# Tuning a minibinder against phosphinothricin acetyltransferase

The target was a bacterial phosphinothricin acetyltransferase, an enzyme that inactivates the herbicide phosphinothricin. The binding site consisted largely of loops, flanked by residues from helices and strands.

Target sequence: MKYNIRMANEKDAKAVHDIYGAYVPLDYVTFTVENPDVESYRQKIIHTLEKYPFLIAEDSDGKILGYACGSPLRPHDAYQWNVEWTIVLSPEAPKRAGIATALYNEFARILTDQGYRYIYGVLVDTNEASIALHKALGFKEVGHFENAGFKLGAWRGIVWYVKQIGNMAEEPHTPLPLS

Starting binder, 67 residues: KTEFERRIDQFFKDLKASKDDDVEKKKKIAKFAGERYEIVKASGSKRNAKAHAKFHDKAAKIMAELF

Backbone model:
């Protein structure tokens, strides 16, 4: 399977909306109850790209197979070297094509160049596919919040994963702008 | 069992018996989940919500095998 990793733009909003929307009905993936509209995703792409990568995996025909994007872990400046990431593969993405690994590698490369130190992933604790992916990428579990959310008849927990991408012995500079 | 619960059971039986490839199975799970989700939202039925939650536990396991 041939695919390319590139930075998203506003025109990707429909595809991102549709990919995420396929998982909204699946409680093991997200606590989101209603999929926001395409305009909300367009604004999310615009605002994310002011500071963080928003990456698209697409095949040679331009079909979007998945995406990954960053956001702040917390709002205070002291936390600014931590990035929470979201990674979502299309249901149409072929099994074991290395798409998630390729998205992660480019995501981590960009963040490392910007000067970020940690990537965090937060998963519903029954999302076995994403848990397995994070372990395979070398993330380590650092927390489990039992019964963190309630959606359509069930309480579910979340698990926190982290991967270090920067040297903690080095004093940080303010993260560089996305280039 | 309710009709909602019987339809879930039938869905998994049909999925197991099918010759669909992994991509098609993922698409079917997502589509079926969406249809059930809208029924639960519209009805507000606590029993259907619990059945939907049990559907998702099984779906999570199957989806993990398909990725």
């Amino acid at each position: 399977m041939k695919y390319n990793i590139r930075m998203a733009n506003e025109k990707d909003a429909k595809a991102v909306h549709d990919i995420y929307g396929a998982y909204v009905p699946l409680d093991y993936v997200t606590f989101t109850v209603e999929n926001p509209d395409v305009e909300s995703y367009r604004q999310k792409i615009i605002h994310t790209l002011e500071k963080y990568p928003f990456l698209i995996a697409e095949d040679s025909d331009g079909k979007i197979l998945g995406y990954a994007c960053g956001s702040p872990l917390r709002p205070h400046d002291a936390y600014q070297w931590n990035v929470e990431w979201t990674i979502v593969l299309s249901p149409e993405a072929p099994k074991r094509a290395g798409i998630a690994t390729a998205l992660y590698n480019e995501f981590a490369r960009i963040l490392t160049d910007q000067g970020y130190r940690y990537i965090y992933g937060v998963l519903v604790d029954t999302n076995e596919a994403s848990i397995a992916l994070h372990k395979a990428l070398g993330f380590k579990e650092v927390g489990h919040f039992e019964n963190a959310g309630f959606k359509l008849g069930a309480w579910r927990g979340i698990v926190w994963y982290v991967k270090q991408i920067g040297n903690m012995a080095e004093e940080p500079h303010t993260p560089l702008p996305l280039s | 069992k309710t009709e909602f619960e019987r339809r879930i059971d039938q869905f998994f039986k049909d999925l197991k018996a099918s010759k669909d490839d992994d991509v098609e199975k993922k698409k079917k799970i997502a589509k079926f989940a969406g249809e059930r989700y809208e029924i639960v939202k519209a009805s507000g039925s606590k029993r259907n919500a619990k059945a939907h939650a049990k559907f998702h536990d099984k779906a999570a396991k199957i989806m993990a095998e398909l990725f």

The binder laid its second and third helices across the target's Pro25–Tyr28 and Ser90–Arg96 loops, also reaching Leu152, Arg156, Glu128 and Ala129. All structures and binding outcomes here were computed rather than measured. Each variant was made from the running best and compared with it.

## I29K

Binder Ile29, in helix 2, only grazed target Leu26. The predicted affinity of the I29K variant came out far behind that of the starting design. No reliable bound arrangement emerged. So slight a contact hardly explains the loss, but the isoleucine may have supported the binder's own packing in a way that a charged lysine could not.

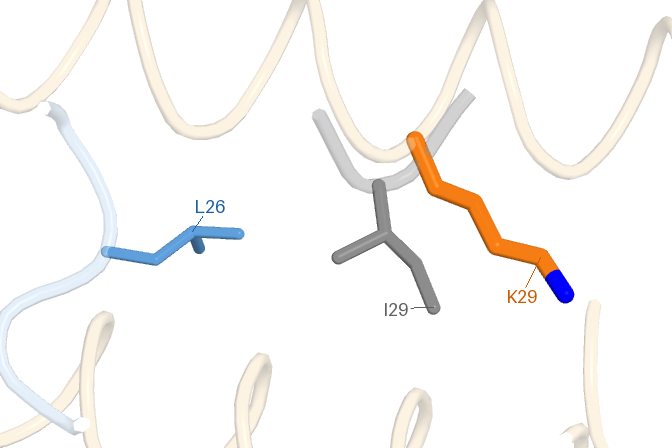
I29K, overlaid on the earlier design's pose near target Leu26, with the old side chain gray, the new one orange and target residues blue. In every panel, a dashed line is a polar contact in that particular model; some don't hold up in repeat predictions, and the text doesn't count them.

## K27L

Binder Lys27, in helix 2, rested against target Glu92. With K27L applied, predicted binding went up. The leucine kept that contact and added target Pro91, whose nonpolar ring probably suited a branched hydrocarbon better than a flexible, charged chain. K27L was carried forward into the running best.

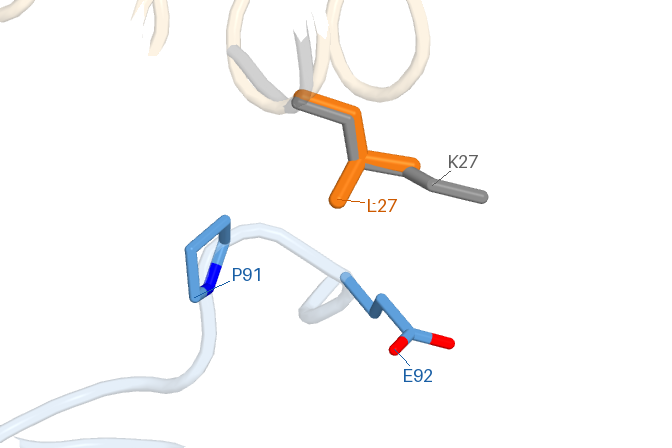
K27L beside target Pro91 and Glu92.

## K61N

Binder Lys61, in helix 3, formed a salt bridge with target Glu128. Under K61N, the hold on the target was expected to weaken. Asparagine, shorter and uncharged, only brushed the glutamate, so the missing ion pair was the likely cost. Lys61 stayed.

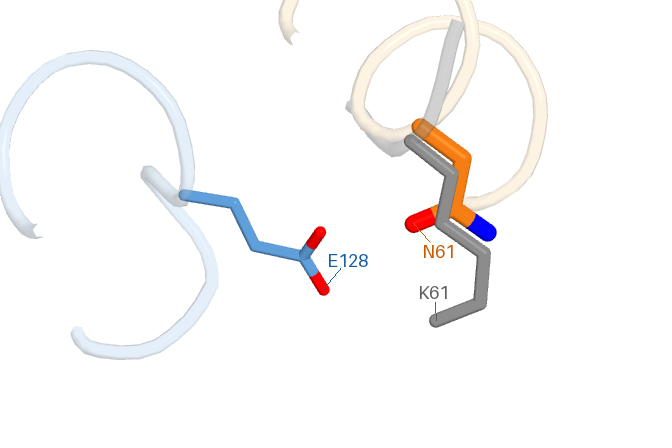
K61N near target Glu128.

## L27S

The binder's new Leu27 lay against target Pro91 and Glu92. L27S was predicted to be highly detrimental to binding, and the model could not place the variant with confidence. Leucine and, less effectively, lysine both offer a stretch of hydrocarbon to this loop, whereas serine was probably too small and polar to cover it.

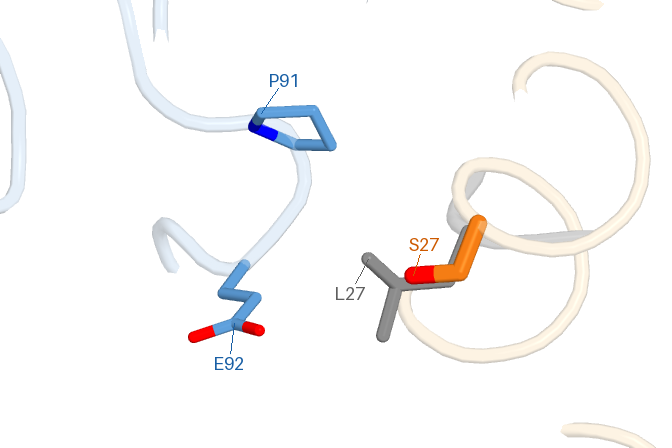
L27S with target Pro91 and Glu92.

## F67V

Phe67, the binder's last residue, sat just beyond helix 3 and packed against target Leu89. The F67V variant's modelled affinity was much lower than that of the running best. Valine touched target Ala129 instead of Leu89. Being nonpolar was apparently not enough here without the ring's reach and broad surface.

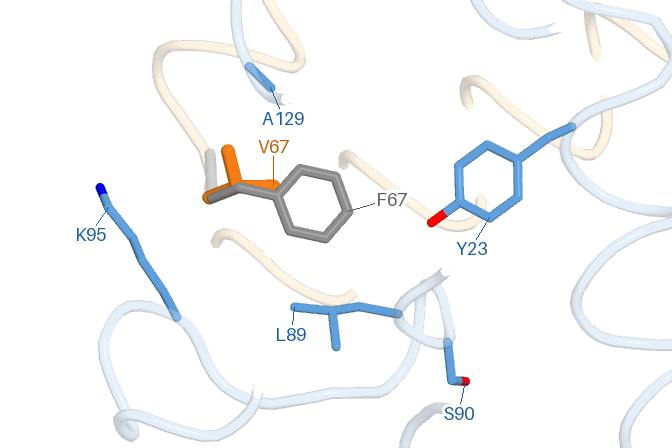
F67V among target Tyr23, Leu89, Ser90, Lys95 and Ala129.

## N48L

Binder Asn48, in helix 3, had no lasting contact with the target. In predicted affinity, the N48L variant came out about even with the running best. Leucine found no partner either, which presumably left the extra hydrophobic surface with nothing to contribute. The change was not kept.

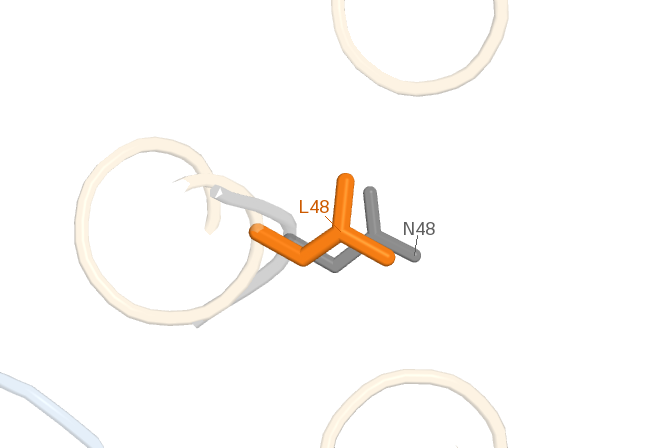
N48L, with no target residue near enough to be drawn.

## L66P

Binder Leu66, at the end of helix 3, made only glancing contact with target Lys95. With L66P in place, computed binding fell sharply, and no dependable pose was found. Proline lacks an amide hydrogen and restricts the backbone, so it may have displaced the neighbouring binder residues Glu65 and Phe67, both of which engaged the target.

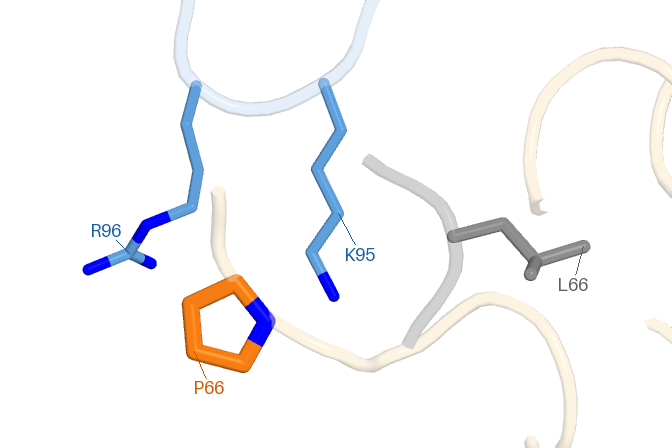
L66P, overlaid on the earlier design's pose near target Lys95 and Arg96.

## A60H

Binder Ala60, in helix 3, lay against target Tyr28. Once A60H was applied, the association was expected to weaken greatly. The variant had no convincing bound arrangement. Where a methyl group already met the tyrosine, there was probably too little room for an imidazole ring.

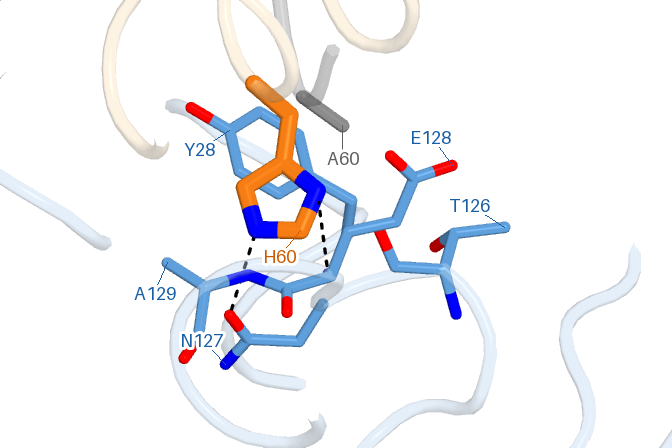
A60H with target Tyr28 and the Thr126–Ala129 stretch.

## D57E

Binder Asp57, in helix 3, made a salt bridge with target Arg156. D57E was predicted to harm binding. Glutamate kept the charge but formed no stable contact, and the hydrogen bond from the backbone of binder Ala53 to Arg156 disappeared too. The extra methylene seems to have spoiled the geometry around the arginine, so Asp57 stayed.

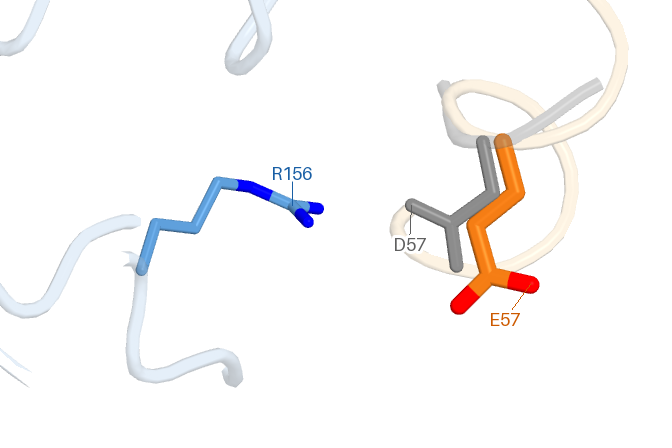
D57E near target Arg156.

## A53V

Binder Ala53, in helix 3, hydrogen-bonded to target Arg156 through its backbone. The A53V variant's modelled affinity was much the same as that of the running best. Valine packed against target Ala154 in place of that bond, perhaps trading one modest interaction for another. The change was not adopted.

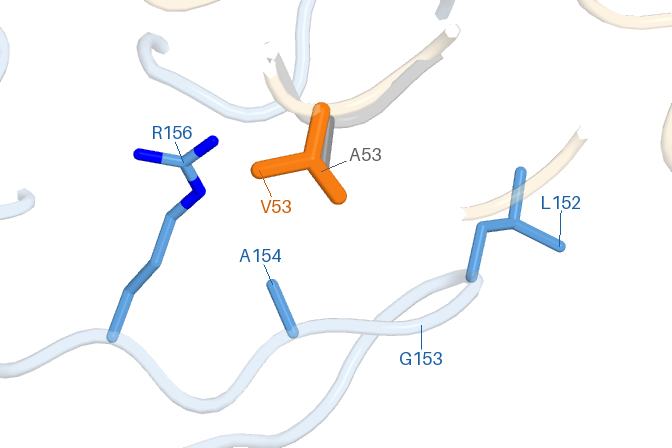
A53V beside target Leu152, Gly153, Ala154 and Arg156.

## E65D

Binder Glu65, late in helix 3, made a backbone hydrogen bond to target Lys95. The computed affinity of the E65D variant came out roughly level with the running best. Aspartate preserved the bond, and because it involved the main chain, side-chain length probably mattered little. Glu65 was retained.

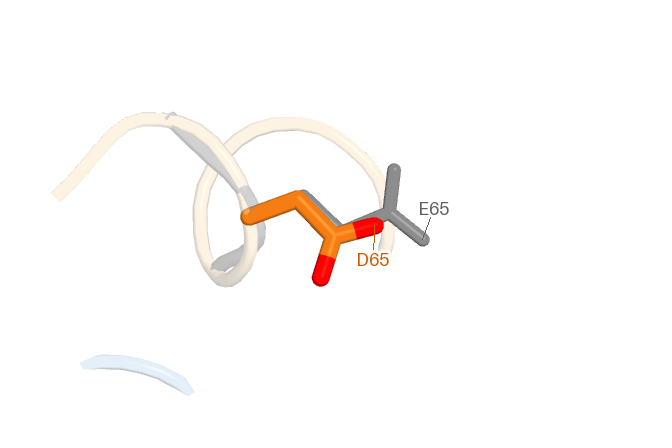
E65D, with no target residue close enough to appear.

## A60P

A second change at binder Ala60 again altered the residue facing target Tyr28. With A60P, predicted binding went down. Proline packed against target Tyr28 and Glu128, binder His56 and Ala59 gained contact with Tyr28, and binder His52 bonded to the backbone of target Pro25. However, the salt bridges from binder Asp57 to target Arg156 and binder Lys61 to target Glu128 both broke.

Proline probably fitted the space better than histidine but distorted the helix, losing more than the new contacts repaid. Alanine, both small and helix-favouring, remained.

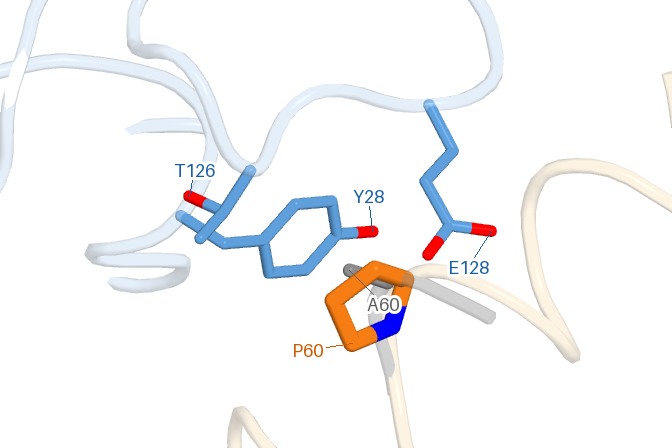
A60P with target Tyr28, Thr126 and Glu128.

## H56F

Binder His56, in helix 3, packed against target Leu26 and Asp27 and hydrogen-bonded to the backbone of target Pro25 and Asp27. Under H56F, the interaction was expected to weaken severely. Phenylalanine touched all three residues but could bond to none, which probably left polar backbone groups covered without a partner.

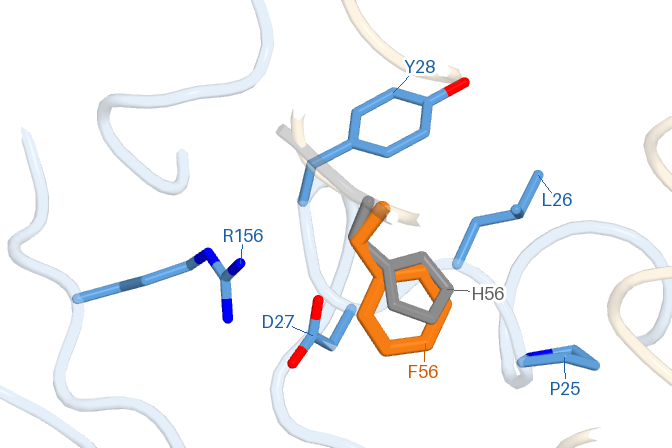
H56F against target Pro25–Tyr28, with Arg156 also drawn.

## A33L

Binder Ala33, in helix 2, sat against target Leu26. A33L was predicted to be very damaging to binding, and no trustworthy pose resulted. Although leucine is a natural chemical partner for another leucine, the helix probably approached too closely here to accommodate it.

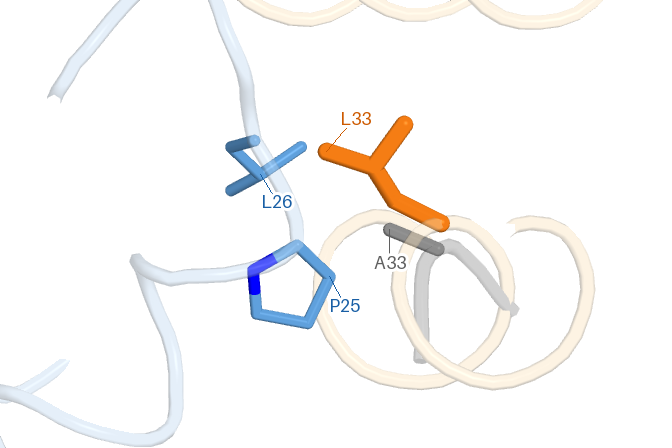
A33L, overlaid on the earlier design's pose beside target Pro25 and Leu26.

## H56N

H56N replaced the binder histidine that packed on the target's Pro25–Asp27 stretch and bonded to its backbone. This variant's modelled affinity was far higher than that of the running best. Asparagine retained the packing on target Leu26 and Asp27 and the bond to the Asp27 backbone, though not the one to Pro25. Binder His52 gained a hydrogen bond to target Asp27, and binder Val40 now met target Leu152.

Taken with the phenylalanine result, this suggested that the position needed a hydrogen-bonding group, and that a smaller one let the surrounding surfaces settle together. H56N joined K27L in the running best.

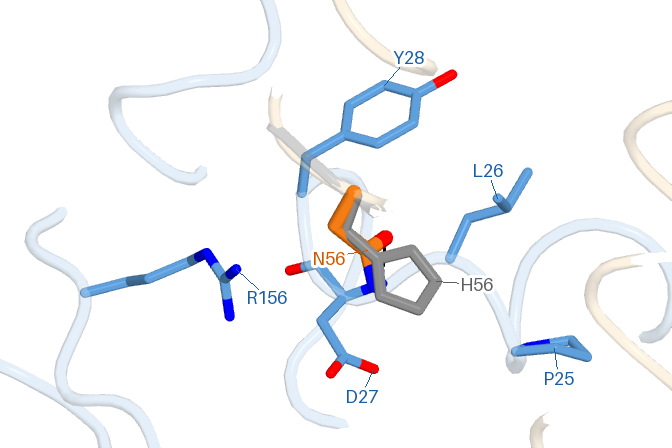
H56N against target Pro25–Tyr28, with Arg156 also drawn.

## K26R

Binder Lys26, in helix 2, packed against target Pro91 and hydrogen-bonded to the backbone of target Pro91 and Ala93. The predicted affinity of the K26R variant came out behind the running best. Arginine kept the hydrogen bonds, and binder Asp22 gained a salt bridge to target Lys95. However, the packing on Pro91 was lost, as was that of binder His52 on target Leu152. The bulkier guanidinium may have shifted the binder out of its close fit.

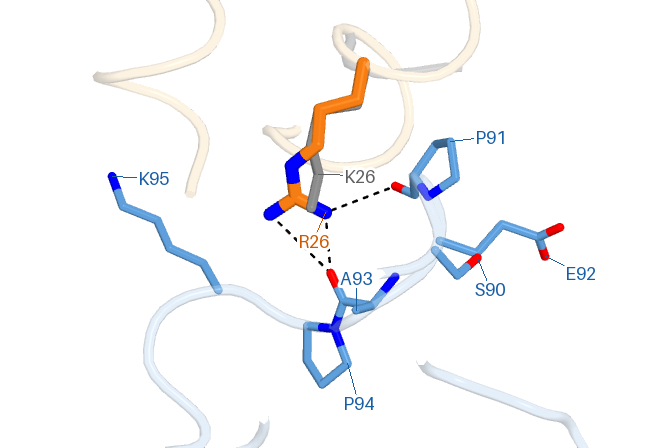
K26R beside the target loop from Ser90 to Lys95.

## The final design

The best design overall carried K27L and H56N. It was predicted to bind far better than the start, with a confidently modelled interface.

Final sequence: KTEFERRIDQFFKDLKASKDDDVEKKLKIAKFAGERYEIVKASGSKRNAKAHAKFNDKAAKIMAELF

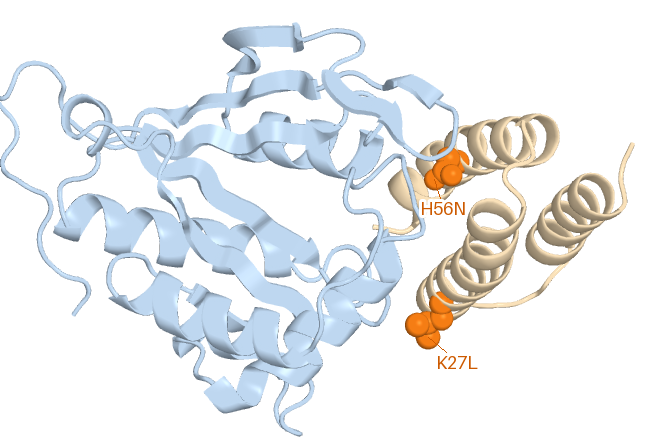
The final complex, with the target pale blue, the binder pale orange and the side chains changed by K27L and H56N as orange spheres.

## What this target wants from a binder

Against the target's Pro25–Tyr28 loop, the predictions favoured a close fit: a compact hydrogen-bonding asparagine at binder position 56, and alanines at 33 and 60. At target Pro91 and Glu92, they favoured leucine at binder position 27, with lysine at 26 reaching the loop's backbone. They also preferred the large ring of binder Phe67 on target Leu89 and the positive charge of binder Lys61 opposite target Glu128.

Aspartate was preferred to glutamate at binder position 57, although its salt bridge to target Arg156 was not among the final contacts. Binder Tyr37, Val40, Lys41 and His52 gathered around target Leu152 but were never varied, so their requirements remain untested. Binder positions 48, 53 and 65 each tolerated the one change tried.

In the binder, the predictions argued against added bulk at 26, 33 and 60, a purely nonpolar ring at 56, small side chains at 27 and 67, lysine at 29, and proline at 60 or 66.